Side-chain substitutions in a minibinder against a bacterial acyltransferase

The surface that the binder covered on this bacterial acyltransferase consisted of a loop with two consecutive prolines and the strands beside it. It offered nonpolar side chains, backbone groups open to hydrogen bonding, and positively charged arginines. The binder was a helical protein of 67 residues.

Target sequence: MNDTYSEITKLLEELRIKKKEEFNRKVPIGDLLTERHENARKLGFGEGTTCYDNVHIIGDVKIGKHTYIGPNVYIDGTGGLEIGDYCSIGAGVQIYTHNSLMWALTLGKEPYERMPVKIGSGVYICPNTIIAMGVTIGDQCVIGSLSLVTRSIPPRSKAWGSPARVMGTIDDYFSEKLTEPVHE

Starting binder sequence: GDDDDDDSILELLAHILENLDYFDDDEIEEYAKDLVPKASPSTKEKLREIVKDDEEFSSLVEKFIKQ

Co-folded model of the target and the binder:
């Protein structure tokens, strides 16, 4: 009999039951075996930041305090990435700081390109958005889901689309309680 | 309603004007082309006032008011 296998299986079942009872969640093994604040601490991110175990991170990445990094986020920091405080990075968001376009097109004669990305503080990036290299997103922006951000976004903006465009300011979230459609 | 749409056009164009460093000339023209024709006549007058101190943006607003 394999006592180690039985002990691991028992532990996983106990953790699964606990996660269901406390949070009404069914999650992958990595999330059962890890703690999201500790994941972020081990990666050197700021106090209060959380990070799922299935987030891919390469290269130099600086992430501030109290920032949520959702599941399945892909972060390419090989060209340098900064994310500020109080950000919410939605599930499946992809951030790139390099590409190999000219390398591929020239059959290896041109090198990879690298350009940093900077994301300010208080930025809400909705799920499955892609951020291209060299982009700066200012403080207090909302970026819609399934967007392709290829141009820098000024502070306090709402932006979305593929390619993403600035569609307004965040002031609408603080104005009167009118039942206006928000479709962009 | 309709007044809310005009307010949104004014707000967005003002935001772009306040943040011109984030946009190149082609982007600014695309915004003006897209938004100015949608504005009501009274909102078009307000747009002229908002952009009056920026020569290039004023030219774009006038260009697309005529369309």
């Amino acid at each position: 009999m394999n006592d180690t296998y039985s002990e691991i299986t028992k532990l996983l079942e106990e953790l699964r039951i606990k996660k269901k009872e406390e949070f009404n969640r069914k999650v992958p093994i990595g999330d059962l075996l890890t703690e999201r604040h500790e994941n972020a601490r081990k990666l050197g991110f700021g106090e209060g930041t959380t990070c799922y175990d299935n987030v891919h991170i390469i290269g130099d990445v600086k992430i501030g305090k109290h920032t949520y990094i959702g599941p399945n986020v892909y972060i390419d920091g090989t060209g340098g990435l900064e994310i500020g405080d109080y950000c919410s990075i939605g599930a499946g968001v992809q951030i790139y700081t390099h590409n190999s376009l000219m390398w591929a097109l020239t059959l290896g004669k041109e090198p990879y390109e690298r350009m940093p990305v900077k994301i300010g503080s208080g930025v809400y990036i909705c799920p499955n958005t892609i951020i291209a290299m060299g982009v700066t997103i200012g403080d207090q922006c909302v970026i819609g889901s399934l967007s392709l951000v290829t141009r820098s976004i000024p502070p306090r903006s709402k932006a979305w689309g593929s390619p993403a465009r600035v569609m307004g300011t965040i002031d609408d979230y603080f104005s009167e309680k009118l039942t206006e459609p928000v479709h962009e | 309603g309709d007044d809310d749409d005009d307010d949104s056009i004014l707000e967005l164009l003002a935001h772009i004007l306040e943040n011109l460093d984030y946009f190149d000339d082609d982007e600014i023209e695309e915004y003006a082309k897209d938004l100015v024709p949608k504005a009501s006549p009274s909102t078009k007058e307000k747009l002229r006032e908002i952009v009056k101190d920026d020569e290039e943006f004023s030219s774009l607003v006038e260009k697309f008011i005529k369309q």

Every structure, and every rise or fall in binding, was a computational prediction that no experiment checked. Below, residues with three-digit numbers belong to the target and all others to the binder.

At the start, the binder's first helix set E11 against target T169, L12 against V166 and M167, H15 against S157 and T169, N19 against P154, and Y22 along the loop from S152 to P155. F23, just beyond this helix, touched P154 and V166. From the second helix, E27 formed a salt bridge with target R151, while Y31 lay against R165 and hydrogen-bonded to the backbone of V166. Each design was made from, and compared with, the best one so far, called the parent.

1. D4N/E11I/N19S/Y31R sent computed binding far down. In the parent, D4 only grazed target L178, but E11 and Y31 made hydrogen bonds and N19 touched P154. Isoleucine could not supply the bond to T169, and arginine at 31 would have brought a positive charge up to target R165. No reliable complex was predicted, so these remained possible causes only.

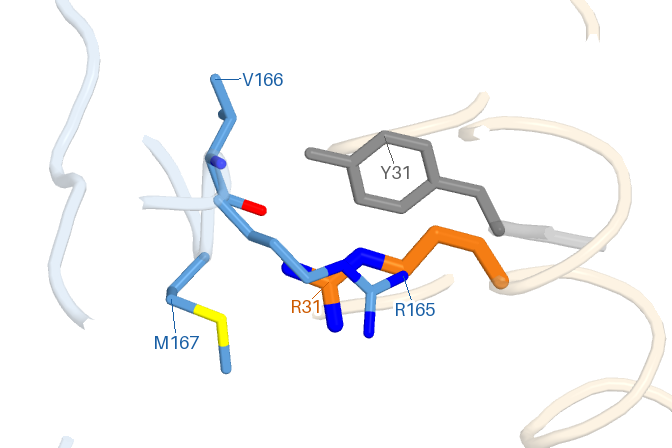
Y31R overlaid on the parent's pose, with the old side chain in gray, the new one in orange, and target R165, V166 and M167 in blue. The close-ups each come from a single predicted structure, whose polar contacts are dashed; the text follows the consensus of the predictions, so the two can differ.

2. With N19L alone, computed binding dropped steeply. Asparagine had rested against target P154, and a nonpolar residue of similar size might seem a good partner for a proline ring. The variant could not be placed on the target with confidence, however, and no contacts were available to explain the loss.

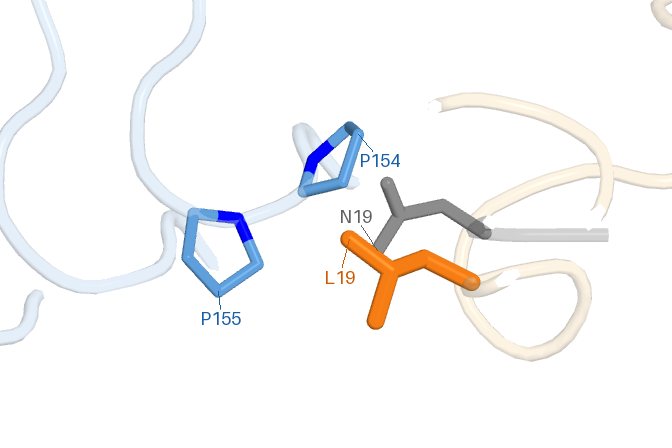
N19L beside target P154 and P155.

3. L12I/Y22W/E27R/Y31W also took computed binding far down, leaving the binding mode uncertain. E27R turned the salt-bridge partner of target R151 into a like charge, and Y31W removed the hydroxyl suited to bonding with the V166 backbone. The other two substitutions reshaped side chains facing V166, M167 and the proline loop. The effects could not be separated.

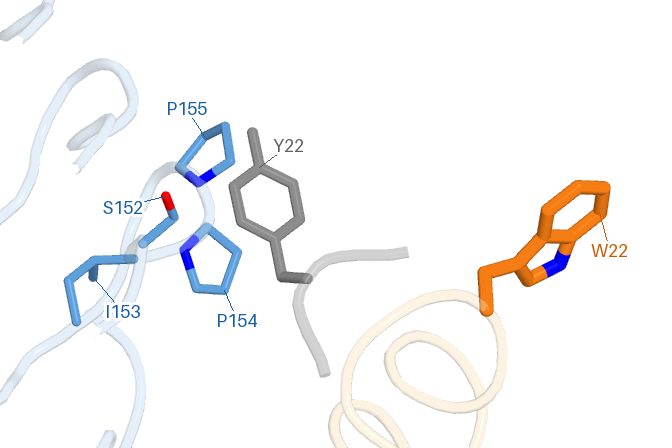
Y22W overlaid on the parent's pose, with target S152, I153, P154 and P155.

4. For N19A/Y22H/Y31G/D34E, computed binding fell sharply, and no dependable pose emerged. D34 had made only glancing contact with target R165. The other three substitutions all shrank side chains that covered the proline loop or R165, which probably cost contact surface. Glycine may also have loosened the second helix.

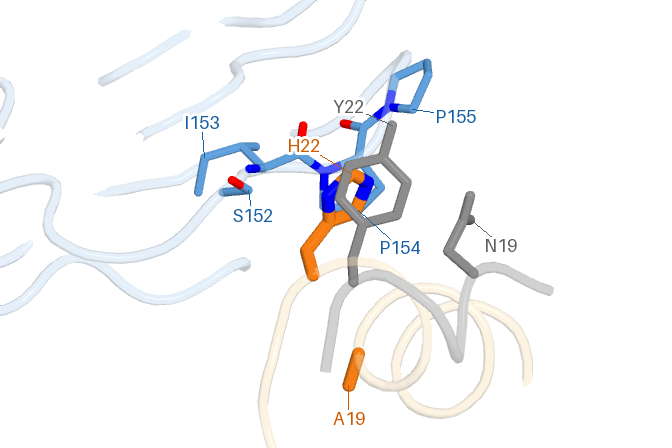
Y22H and N19A superimposed on the parent's pose, beside target S152 to P155.

5. H15N/Y22Q/F23V/E27Q lowered computed binding greatly. Three rings that had met target S157, T169, V166 and the proline loop gave way to smaller side chains, and the charge that paired E27 with R151 was removed. Any of these losses could have mattered, but the predicted complex was too uncertain to tell.

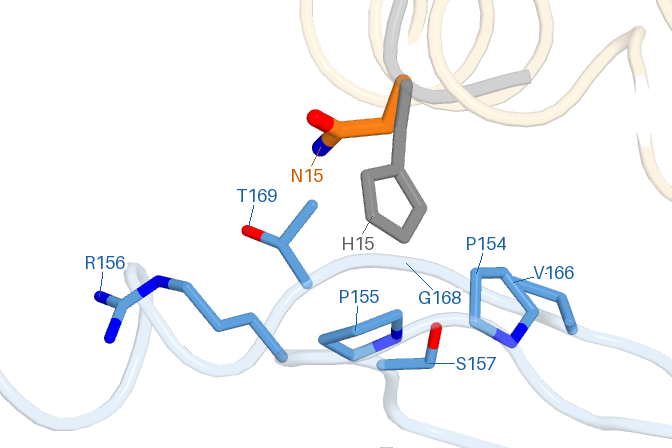
H15N overlaid on the parent's pose, among target residues including P154, S157, V166 and T169.

6. After D4N/E11W/Y22R/E30R, computed binding was again far down, with no trustworthy placement. E11W put a bulky ring where glutamate had bonded to target T169, and Y22R took the aromatic ring off the proline loop. E30 had only brushed R151 and R165. All four substitutions made the binder more positive, plausibly a poor match for a surface bearing arginines.

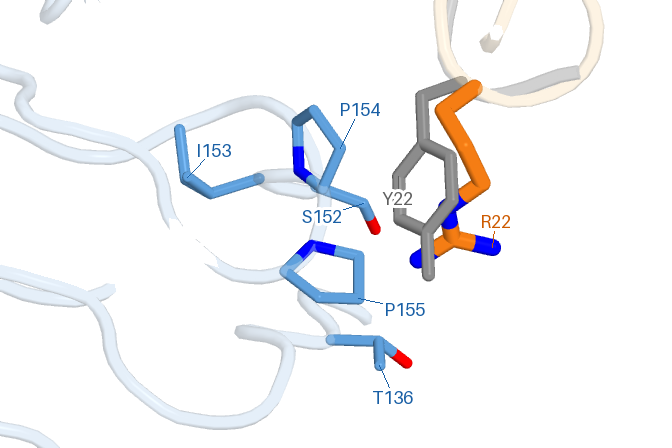
Y22R superimposed on the parent's pose, near target T136 and S152 to P155.

7. D4E/E27D/E30R/Y31N brought computed binding down. The shorter D27 kept the salt bridge to target R151, and H15 gained a contact with P154, but neither E4 nor N31 held steadily to the target. R30 lay against target R165, placing like charges together. That repulsion and the loss of the Y31 contacts were the likeliest causes.

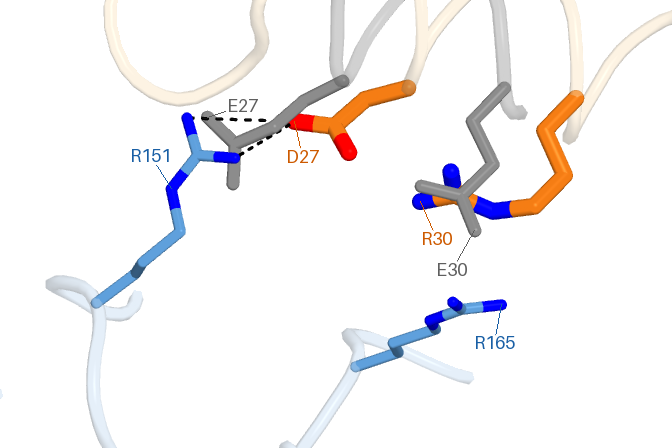
E30R and E27D with target R151 and R165.

8. H15S/N19V/Y22W/E27Y produced a large fall in computed binding. Serine probably lacked the reach of H15 toward target S157, tyrosine could not replace the salt bridge to R151, and the two remaining substitutions altered the face presented to P154. Without a credible pose, none could be singled out. The starting design was still the parent.

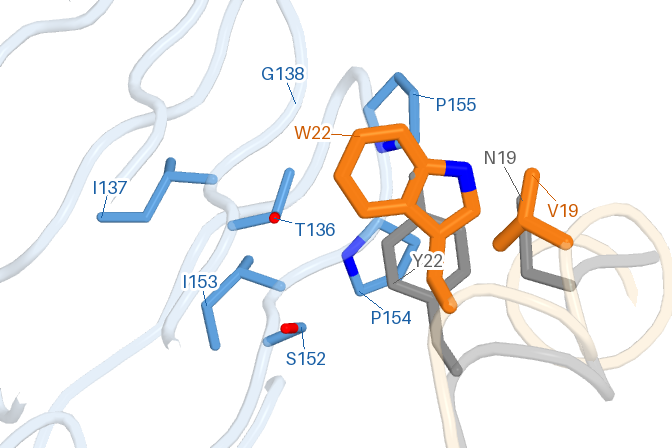
Y22W and N19V near target T136 to G138 and S152 to P155.

9. With Y22W alone, computed binding went up. Tryptophan kept the tyrosine's contacts with target S152 through P155 and also reached T136 and G138, suggesting that its larger ring system bridged the two loops. Elsewhere, D26 gained a salt bridge to R151, while E11 no longer lay against T169. The same substitution had been present in designs 3 and 8, where its companions presumably outweighed it. This design became the parent.

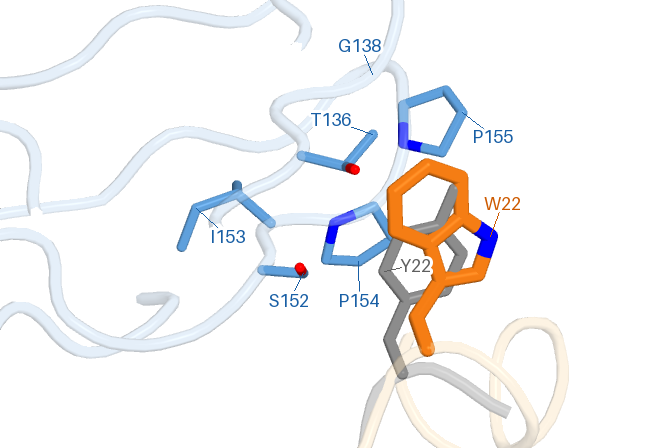
Y22W with target T136, G138 and S152 to P155.

10. W22E drove computed binding far down, and the binder could no longer be positioned reliably. A small, charged glutamate offered little to replace the broad ring that had covered target I153, P154, P155 and their neighbours. Together with design 9, this suggested that the site rewarded a large aromatic surface. W22 was retained.

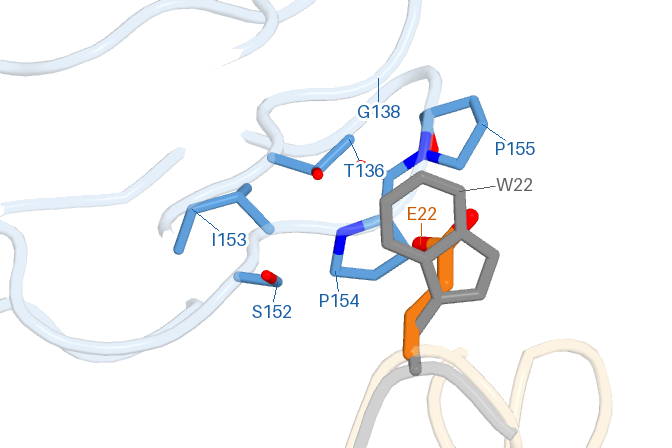
W22E overlaid on the parent's pose, with target T136, G138 and S152 to P155.

11. N19Q/F23Y/D24E/E27D cut computed binding severely, although each substitution was conservative. Q19 still touched target P154, Y23 still touched P154 and V166, and D27 paired with R165 as well as R151. In the binder's loop, E24 stayed against R151 but lost the salt bridge that D24 had made. That loss, or the added hydroxyl at a nonpolar contact, may have contributed, but the contacts did not account for so large a fall.

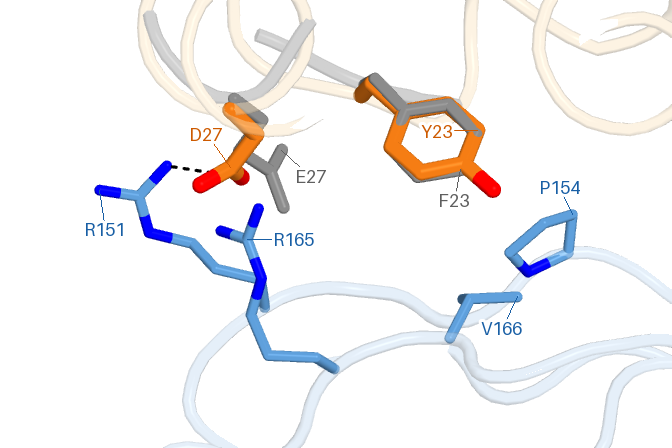
F23Y and E27D with target R151, P154, R165 and V166.

12. F57M left computed binding essentially unchanged. Position 57 lay in the fourth helix, where neither phenylalanine nor methionine made lasting contact with the target, consistent with the neutral result. The substitution was not carried forward.

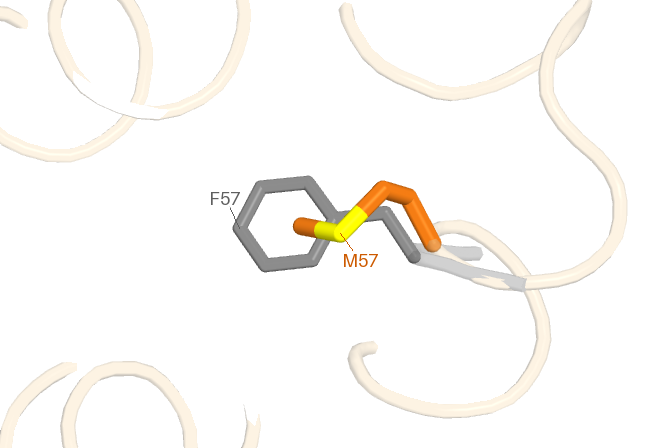
F57M, with no target residue near enough to be drawn.

13. E11Q/L13A/N19Y/T43A raised computed binding. E11 had sat near the like charge of target D172, whereas neutral Q11 lay against T169 and hydrogen-bonded to it. Y19 extended the asparagine's contact with P154 to P155, in keeping with the tendency of aromatic rings to stack on proline. H15 also gained a hydrogen bond to the P155 backbone and a contact with R156. Positions 13 and 43 had no steady target contact before or after, so E11Q and N19Y were the likelier contributors, though neither was isolated. All four passed into the new parent.

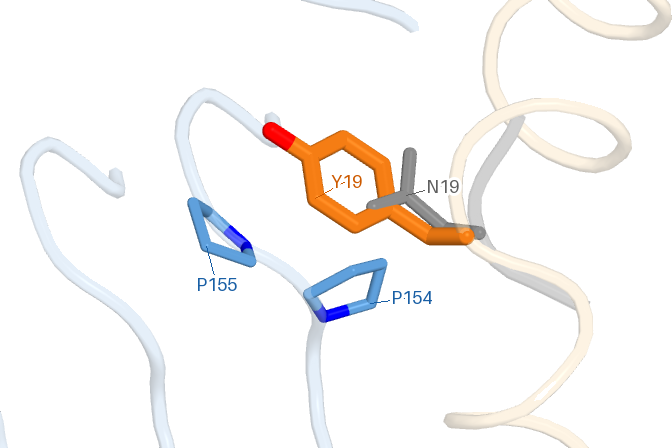
N19Y beside target P154 and P155.

14. With Q11S/A14K/E30D/P37S, computed binding rose again. The contacts did not show why. S11 gave up the hydrogen bond and only skimmed target T169, D30 brushed R165 as E30 had, and positions 14 and 37 still held no steady contact. K14 might have favored the acidic D171 and D172 from a distance, but no salt bridge appeared. This design became the parent.

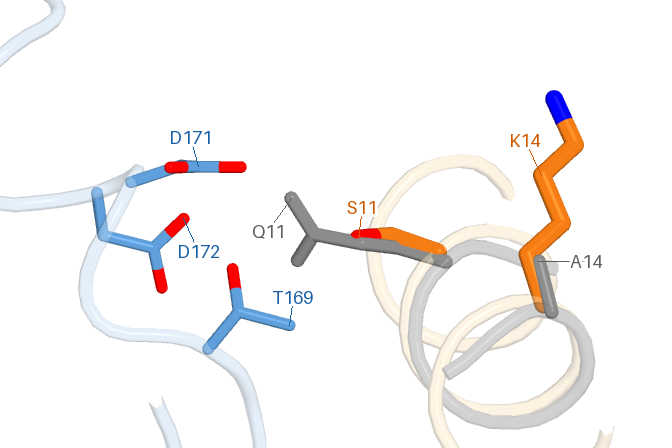
Q11S and A14K with target T169, D171 and D172.

15. Y19L pulled computed binding far down. Leucine touched target P154 and P155 just as tyrosine had, so the contact partners did not explain the result. A flat ring may have fitted the prolines better than a branched chain. Yet leucine had also fared far worse than the small, polar asparagine in design 2, so the loss of a ring was unlikely to be the whole reason.

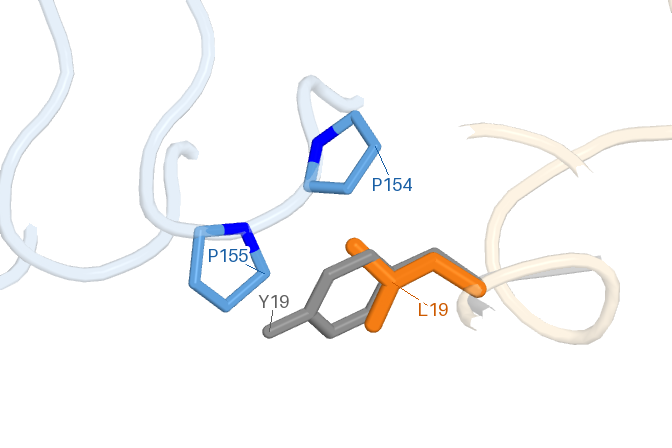
Y19L beside target P154 and P155.

Design 14 was the best overall, with computed binding far above that of the start and a confidently predicted interface. It carried E11S/L13A/A14K/N19Y/Y22W/E30D/P37S/T43A.

Final binder sequence: GDDDDDDSILSLAKHILEYLDWFDDDEIEDYAKDLVSKASPSAKEKLREIVKDDEEFSSLVEKFIKQ

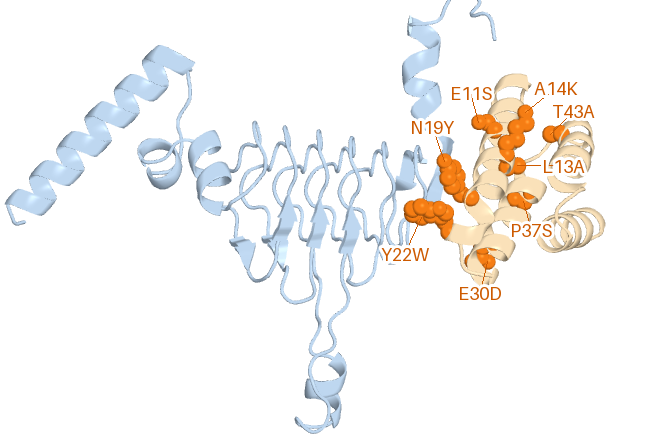
The whole final complex, with the target in pale blue, the binder in pale orange, and side chains that differ from the start as orange spheres.

Against this target, the predictions favored aromatic side chains around P154 and P155. Tryptophan at binder position 22 had the clearest support, and it was accompanied by tyrosine at 19 and phenylalanine at 23. Along the strands, the best design kept nonpolar L12 against V166 and M167, H15 hydrogen-bonded to S157 and the P155 backbone, and Y31 bonded to the V166 backbone, although none of these three was varied alone. Acidic residues at 24, 26 and 27 paired with target R151, and position 11 accepted neutral polar side chains.

The predictions most clearly disfavored leucine at 19 and glutamate at 22. On the weaker evidence of combined substitutions, they also argued against replacing H15, F23 or Y31, and against placing arginine at 27, 30 or 31, opposite the target's own R151 and R165.